Student: The target is 2,3-diketo-5-methylthiopentyl-1-phosphate enolase, or a domain of it: MKVMNYIDVPPETIEEGARGVQIRWIITEEMGAKNFVMRHFEISPEGYTPLHSHDWEHEVFILNGNGIIVGDGAEKPFGQGDVIFVTGNELHQFKNSGDKTLSLLCLIPSKERCNL

The starting antibody Fv is: VH: EVQLVESGGGLVQPGGSLRLSCAASGFTVYLFSTNWVRQAPGKGLEWVGEIRSRITLGTTHYAESVKGRFTISRDDSKNSLYLQMNSLKTEDTAVYYCARLALMQGKRDDPDSNKSPWGQGTTVTVSS VL: DIVMTQTPLSLSVTPGQPASISCKSSQSLTYFKGYVFLNWVLQKPGQSPQRLIYEASNRDSGVPDRFSGSGSGTDFTLKISRVEAEDVGVYYCMQGRKLYTFGQGTKLEIK

Predicted structure:
Amino acid sequence: MKVMNYIDVPPETIEEGARGVQIRWIITEEMGAKNFVMRHFEISPEGYTPLHSHDWEHEVFILNGNGIIVGDGAEKPFGQGDVIFVTGNELHQFKNSGDKTLSLLCLIPSKERCNL
Amino acid sequence: EVQLVESGGGLVQPGGSLRLSCAASGFTVYLFSTNWVRQAPGKGLEWVGEIRSRITLGTTHYAESVKGRFTISRDDSKNSLYLQMNSLKTEDTAVYYCARLALMQGKRDDPDSNKSPWGQGTTVTVSS
Amino acid sequence: DIVMTQTPLSLSVTPGQPASISCKSSQSLTYFKGYVFLNWVLQKPGQSPQRLIYEASNRDSGVPDRFSGSGSGTDFTLKISRVEAEDVGVYYCMQGRKLYTFGQGTKLEIK
């Protein structure tokens, strides 16, 4: 088993279609996670993730901050402690609507599971 | 100086195989979706397939006309992507381009993520 | 698949005169809050394609302001206010809402 602090995972800036977004790939297939992957996101004020769709779901837990999710033809606000489920093939985008860093955990299927 | 450069085109018989390469420079290829687009002689542009960015798991999608025969892959250490073409048909004869099509909602005030480079193209001739 | 239909398929224009190209999609390319999945691409003779217009109406860097794009839903238009000799080539609309599809192309020539 492995225990580590997420802050020790180097962040990566998301460039295509995003603003102010850093991702940490916390628990991955390379570590032996064969079914799902855990990612940590930090979104600066006025930041946003890409507006896109794909055939797998997101399971999201909001750690800190406030935001808006664009998807399913609507905008829905969220805050700390909220959980968000994004179904496959749904266009979605997360936006920071607050004045502090928005942070969240995002779980997705592994690449192998997405090819089923 | 964002660039894409294709290579590996040539003459091949029907039923044969060929691998095209696309080398990226000036940007990190796995941070963007990259596409193959082809143009048969005297014809319009036809989308062939994509490999998506790492945040979308590098998944691949293909036009129905090539599905099951063509495979897109990426080598992050070489900042390059590839198009493996198997079971080639005469209708696959075309100039093949790699490109960032930038249709996944870029924002107007983010110019680096909104660039849409195309390579010079590489010619594939499938001759019976 | 989303079908993209361009009209006309060819144009012959006197220099200095306007040109207009229509692009129609089989499904809406406008999403909630005005997101638009439509680009225009130009292929000049002997050259690789290059993007001209993104998100229906935004000119790429270096594209002259005589080019303008408009439209929403299923109907889009590319206009050239005053055609110049350098504008010759084939113009394609392209959708990115569901995978990618190009229109048939519109060949612009100088007469």

How does it sit?

Tutor: The structures and binding effects here are computed, not measured, so they may be mistaken. H: and L: mark the antibody's heavy and light chains, target residues have no prefix, and each chain is numbered sequentially.

CDR-H1 meets the acidic Glu12, Glu15 and Glu16. CDR-H2 covers a hydrophobic patch including Ile14, Trp25, Phe41 and Trp56, while CDR-H3 reaches Arg19, Leu51 and His52. CDR-L1 lies across Leu51, Leu91 and the stretch from Asp72 to Glu75.

Student: H:Ser113 in CDR-H3 only grazes Glu15 and Glu16. Does binding survive H:S113D intact?

Tutor: Yes, predicted binding is about the same, and the start remains the parent, the best design so far. The aspartate rests against Glu16 and hydrogen-bonds to the Gly17 backbone, but nearby negative charge may cancel any benefit.

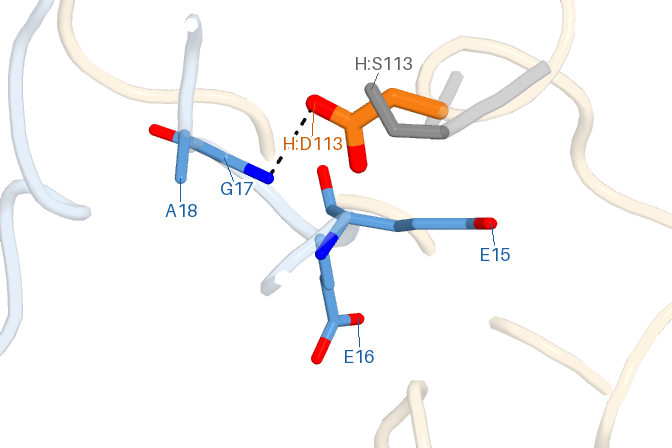
H:S113D beside target Glu15, Glu16 and Gly17, with the old side chain gray, the new one orange and target residues blue. The close-ups each come from a single predicted structure, whose polar contacts are dashed; the text counts only contacts that most of the models share.

Student: H:Leu57 in CDR-H2 touches Trp25, Trp56, Ile108 and Cys114. How does affinity change with H:L57I?

Tutor: Predicted affinity falls, so leucine stays. Isoleucine trades Ile108 for Lys111, and H:Thr59 loses Trp56. Branching closer to the backbone probably fits this patch less well.

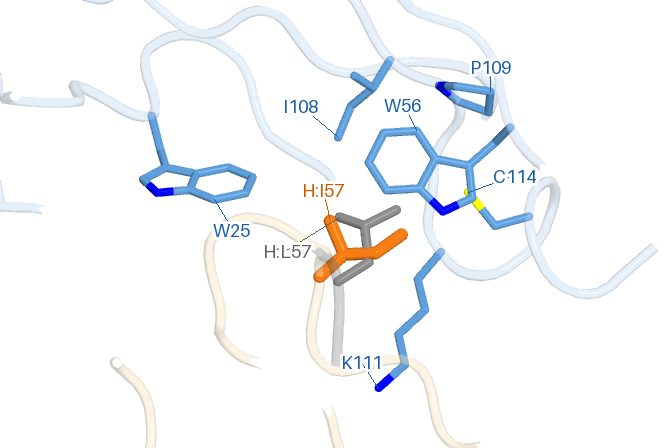
H:L57I among target Trp25, Trp56, Ile108, Lys111 and Cys114.

Student: H:Leu31 in CDR-H1 lies against Glu12 and Glu15. Verdict on H:L31N?

Tutor: Beneficial in the prediction, and this mutant becomes the parent. Asparagine gives up Glu12 but keeps touching Glu15 and hydrogen-bonds to it. An amide likely suits this acidic loop better than a hydrocarbon does.

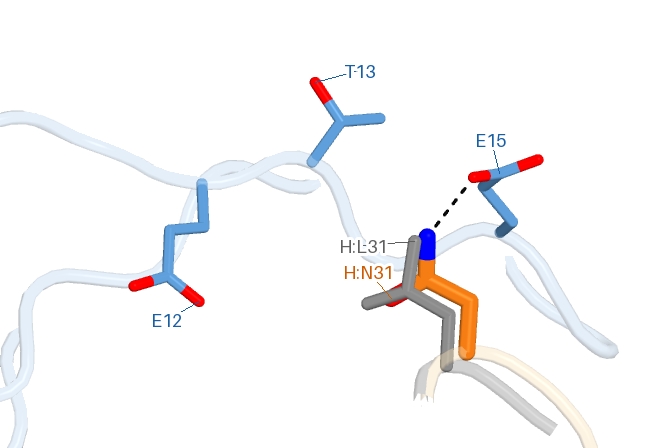
H:L31N near target Glu12, Thr13 and Glu15.

Student: H:Ser53 in CDR-H2 just brushes Glu16. Would H:S53Y outcompete the parent?

Tutor: No, it is predicted to lose by a wide margin. Tyrosine contacts Glu16 and Pro50 and hydrogen-bonds to His52, which does not explain the loss. The ring may be too bulky to fit without strain.

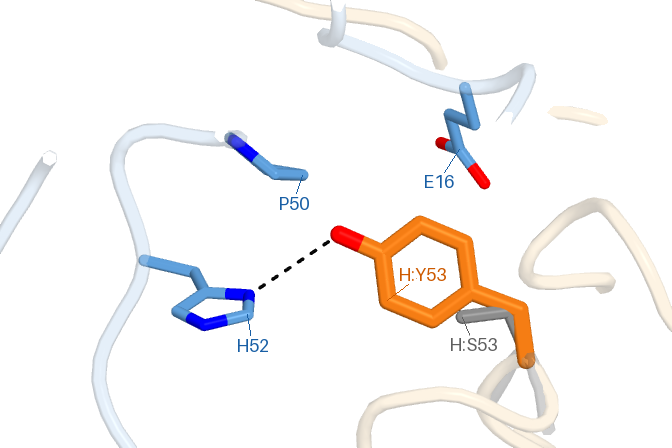
H:S53Y with target Glu16, Pro50 and His52.

Student: In CDR-H1, H:Phe32 rests on Glu15 and Glu16, and the H:Ser33 backbone hydrogen-bonds to Glu16. Does H:F32Y + H:S33P gain or lose affinity?

Tutor: It loses predicted affinity. Tyrosine hydrogen-bonds to Glu15 and H:Ser53 to Glu16, but the backbone bond disappears, since proline has no amide hydrogen to donate. That is a plausible cause, though the swaps are not separated.

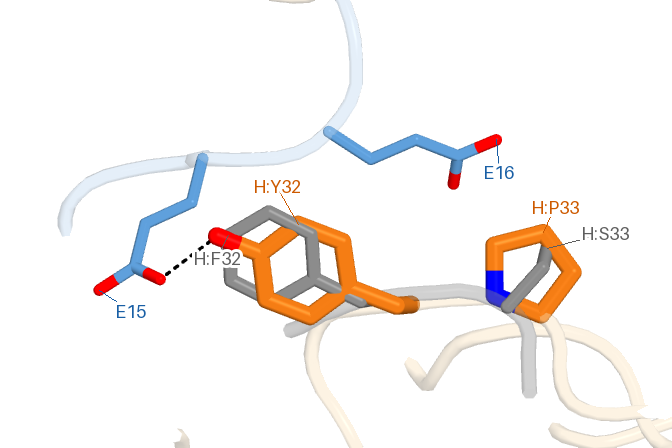
H:F32Y + H:S33P beside target Glu15 and Glu16.

Student: H:Ile55 in CDR-H2 contacts Ile14 and Phe41, and its backbone bonds to Arg39. Does binding survive H:I55L intact?

Tutor: Yes, and it is predicted to improve, making this the parent. Leucine keeps those interactions and adds Pro50 and His52. With its branch farther out, it seems to fill the pocket more completely.

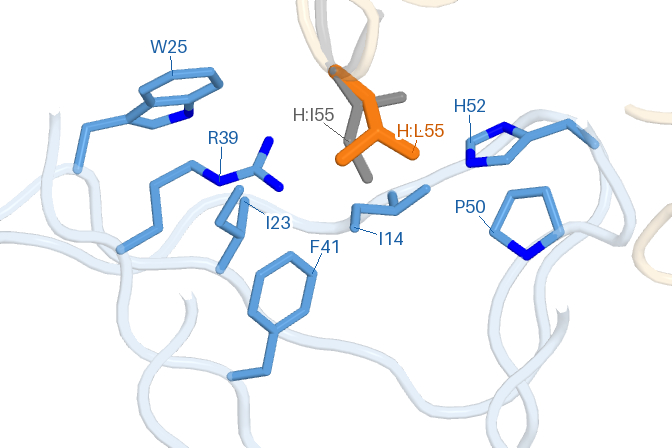
H:I55L among target Ile14, Arg39, Phe41, Pro50 and His52.

Student: L:Tyr35 in CDR-L1 touches Leu51 and hydrogen-bonds to Gln93 and Lys95. What happens to affinity with L:Y35F?

Tutor: Predicted affinity holds steady, and the parent is kept. Phenylalanine retains Leu51 but loses both hydrogen bonds. They may be worth little more than the bonds those groups could make with water.

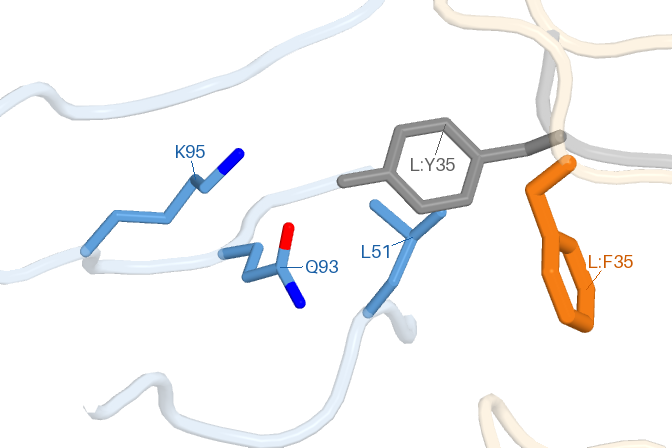
L:Y35F near target Leu51, Gln93 and Lys95.

Student: H:Leu55 now touches Ile14, Phe41, Pro50 and His52, while H:Thr56 meets His52 and Trp56. Verdict on H:L55V + H:T56I?

Tutor: Detrimental, as modelled. Valine keeps only Ile14 and the backbone bond to Arg39, and isoleucine keeps only Trp56. The shorter valine probably underfills the pocket, although either swap could contribute.

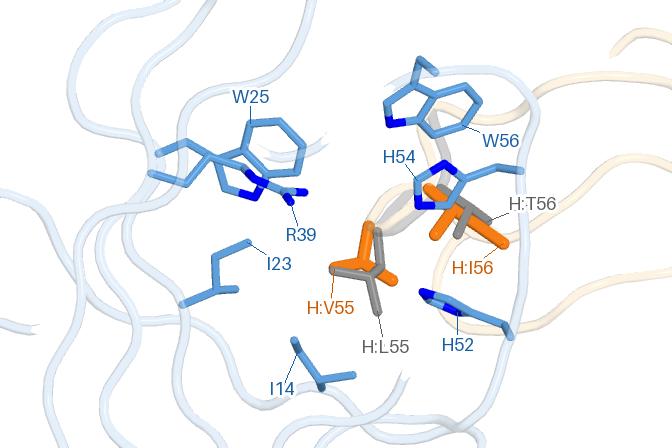
H:L55V + H:T56I with target Ile14, Arg39, His52 and Trp56.

Student: In this parent's CDR-H3, H:Gln105 skims Gly17 and H:Lys107 skims Ala18. In CDR-L1, L:Tyr31 contacts Leu51 and Leu91 and hydrogen-bonds to the backbones of Asp72 and Gly73. Would H:Q105L + H:K107R + L:Y31F outcompete the parent?

Tutor: Plausibly not; they look evenly matched in the prediction, so the parent stays. H:Leu105 reaches Leu51, and H:Arg107 meets Gly17 and Tyr48. L:Phe31 keeps both leucine contacts but cannot make the hydrogen bonds, and L:Tyr35 loses its own. Added packing may offset the lost polar interactions.

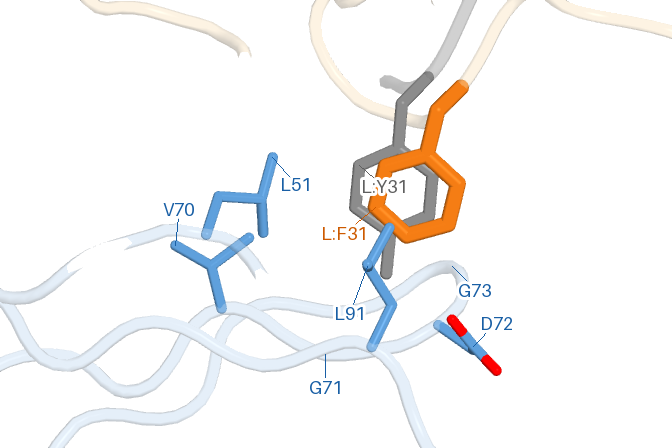
L:Y31F beside target Leu51, Asp72, Gly73 and Leu91.

Student: H:Ser33 hydrogen-bonds to Glu16, H:Thr56 touches His52 and Trp56, and L:Arg97 in CDR-L3 leans on Leu91. Does H:S33T + H:T56K + L:R97T gain or lose affinity?

Tutor: It is expected to lose affinity. Both heavy-chain replacements keep their contacts, but L:Thr97 has no lasting hold on the target. H:Leu55 also loses His52, and L:Tyr35 its bond to Gln93. Poorer fit is plausible, but no single swap can be blamed.

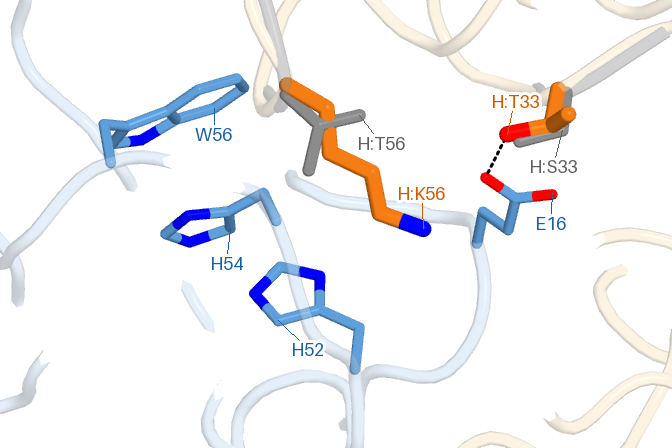
H:S33T + H:T56K with target Glu16, His52 and Trp56.

Student: H:Arg54 in CDR-H2 forms a salt bridge with Glu12 and lies on Trp25. L:Phe32 in CDR-L1 covers Val70, Gly73, Ala74 and Glu75. Does binding survive H:R54K + L:F32L intact?

Tutor: Yes, and predicted binding improves, so both swaps enter the parent. Lysine preserves arginine's interactions, and H:Lys107 gains Tyr48. Yet L:Leu32 touches only Gly73 here, and L:Lys33 loses its salt bridge with Glu75. The contacts do not readily explain the gain or show which swap supplies it.

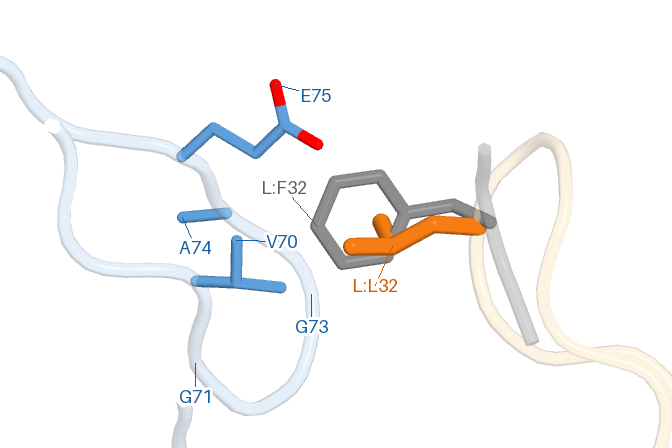
L:F32L near target Val70, Gly73, Ala74 and Glu75.

Student: On the heavy chain, H:Phe32 still rests on Glu15 and Glu16. How does affinity respond to H:F32L?

Tutor: Predicted affinity falls. Leucine touches both glutamates and H:Arg100 gains a salt bridge with Glu16, but H:Asn31 loses its bond to Glu15. The phenyl ring may help position its neighbour.

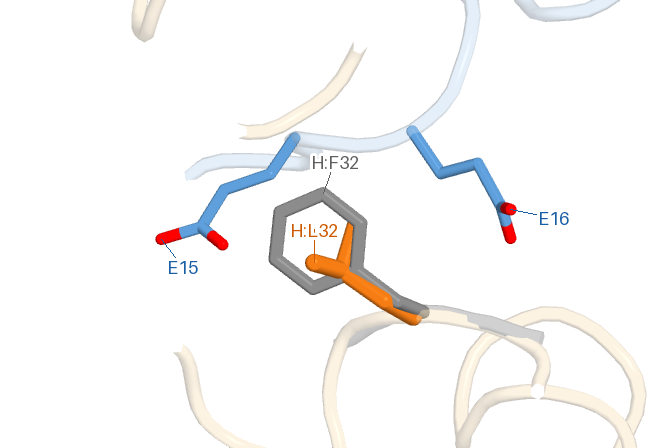
H:F32L beside target Glu15 and Glu16.

Student: H:Tyr30 in CDR-H1 and L:Gly34 in CDR-L1 make no consistent target contact, while L:Arg97 touches Leu91. Verdict on H:Y30R + L:G34K + L:R97L?

Tutor: Predicted to be beneficial, and all three carry forward. L:Lys34 forms a salt bridge with Glu75, despite sitting near the positive Lys95, and L:Tyr35 bonds to Glu75 in place of Gln93. H:Arg30 finds no steady partner, and L:Leu97 hardly reaches Leu91. The salt bridge is an appealing explanation, but its effect is not isolated.

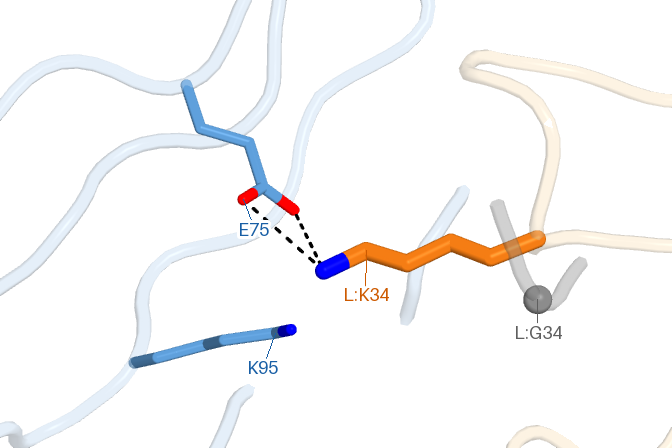
L:G34K with target Glu75 and Lys95.

Student: H:Leu55 sits against Ile14, Phe41 and Pro50 in this parent. Would H:L55Q outcompete it?

Tutor: No, the prediction suggests it would lose. Glutamine keeps Ile14 and the backbone bond to Arg39 but lets go of Phe41 and Pro50. A polar amide is probably a poor match for this largely hydrophobic pocket.

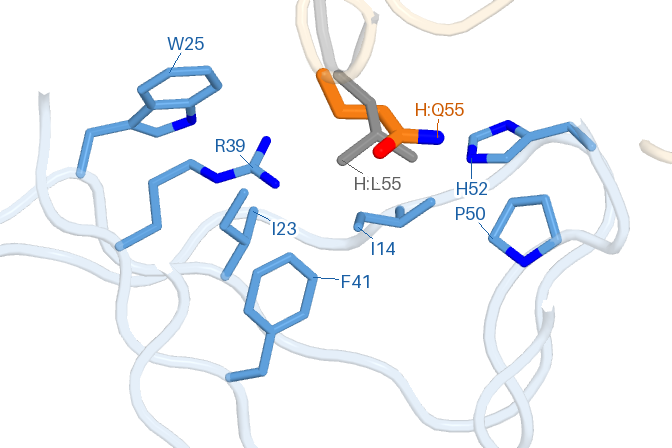
H:L55Q among target Ile14, Arg39, Phe41 and Pro50.

Student: H:Arg52 in CDR-H2 hydrogen-bonds to the backbone of target Ser53, and H:Lys54 engages Glu12 and Trp25. L:Tyr31 touches Val70, Gly73 and Leu91 and bonds to the Asp72 and Gly73 backbones. Does H:R52G + H:K54R + L:Y31F gain or lose affinity?

Tutor: It loses computed affinity, so the parent stands. H:Gly52 loses touch with the target, H:Arg54 keeps lysine's partners, and L:Phe31 meets Leu51, Asp72 and Leu91 without the hydrogen bonds. Removing H:Arg52 may matter, but this mutant also drops a hydroxyl and reverses half of a favorable pair, so the cause is unresolved.

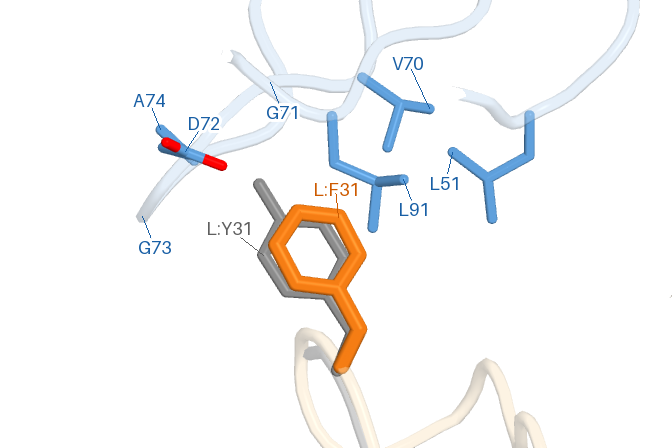
L:Y31F with target Leu51, Val70, Asp72, Gly73 and Leu91.

Student: Which design comes out best overall?

Tutor: The one carrying H:Y30R + H:L31N + H:R54K + H:I55L + L:F32L + L:G34K + L:R97L, which is predicted to bind far better than the start. Its sequence is: VH: EVQLVESGGGLVQPGGSLRLSCAASGFTVRNFSTNWVRQAPGKGLEWVGEIRSKLTLGTTHYAESVKGRFTISRDDSKNSLYLQMNSLKTEDTAVYYCARLALMQGKRDDPDSNKSPWGQGTTVTVSS VL: DIVMTQTPLSLSVTPGQPASISCKSSQSLTYLKKYVFLNWVLQKPGQSPQRLIYEASNRDSGVPDRFSGSGSGTDFTLKISRVEAEDVGVYYCMQGLKLYTFGQGTKLEIK

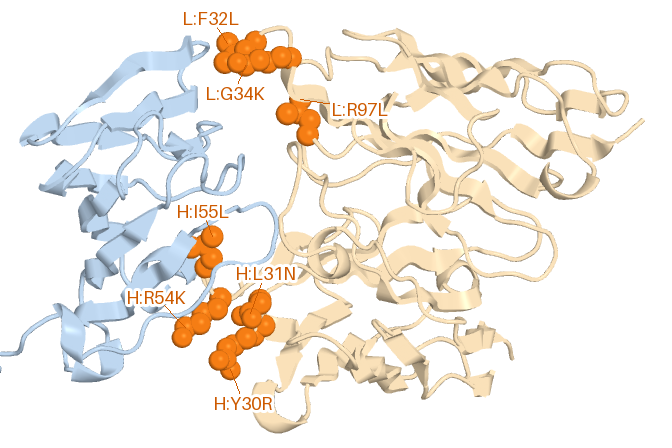
The final complex, with the target pale blue, the binder pale orange and side chains that differ from the start as orange spheres.

Student: What does this target want from a binder?

Tutor: The predictions favor closely fitted hydrophobic side chains in CDR-H2: H:Leu55 against Ile14, Phe41 and Pro50, and H:Leu57 against Trp25 and Trp56. Even isoleucine fares worse at both. Along the acidic loop, they favor hydrogen-bond donors at H:Asn31 and H:Ser33, the ring of H:Phe32 between them, and a design with H:Lys54 facing Glu12. On the light chain, the preferred design puts aromatic rings over Leu51 and Leu91 and the positive L:Lys34 near Glu75, while the L:Tyr35 hydroxyl looks dispensable in the parent where it is tested.

Above all, the predictions argue against replacing the small H:Ser53 with tyrosine. They also disfavor glutamine in place of H:Leu55. Less certainly, because those swaps come in combinations, they warn against shortening that leucine, replacing H:Ser33 with proline, or removing the H:Arg52 side chain.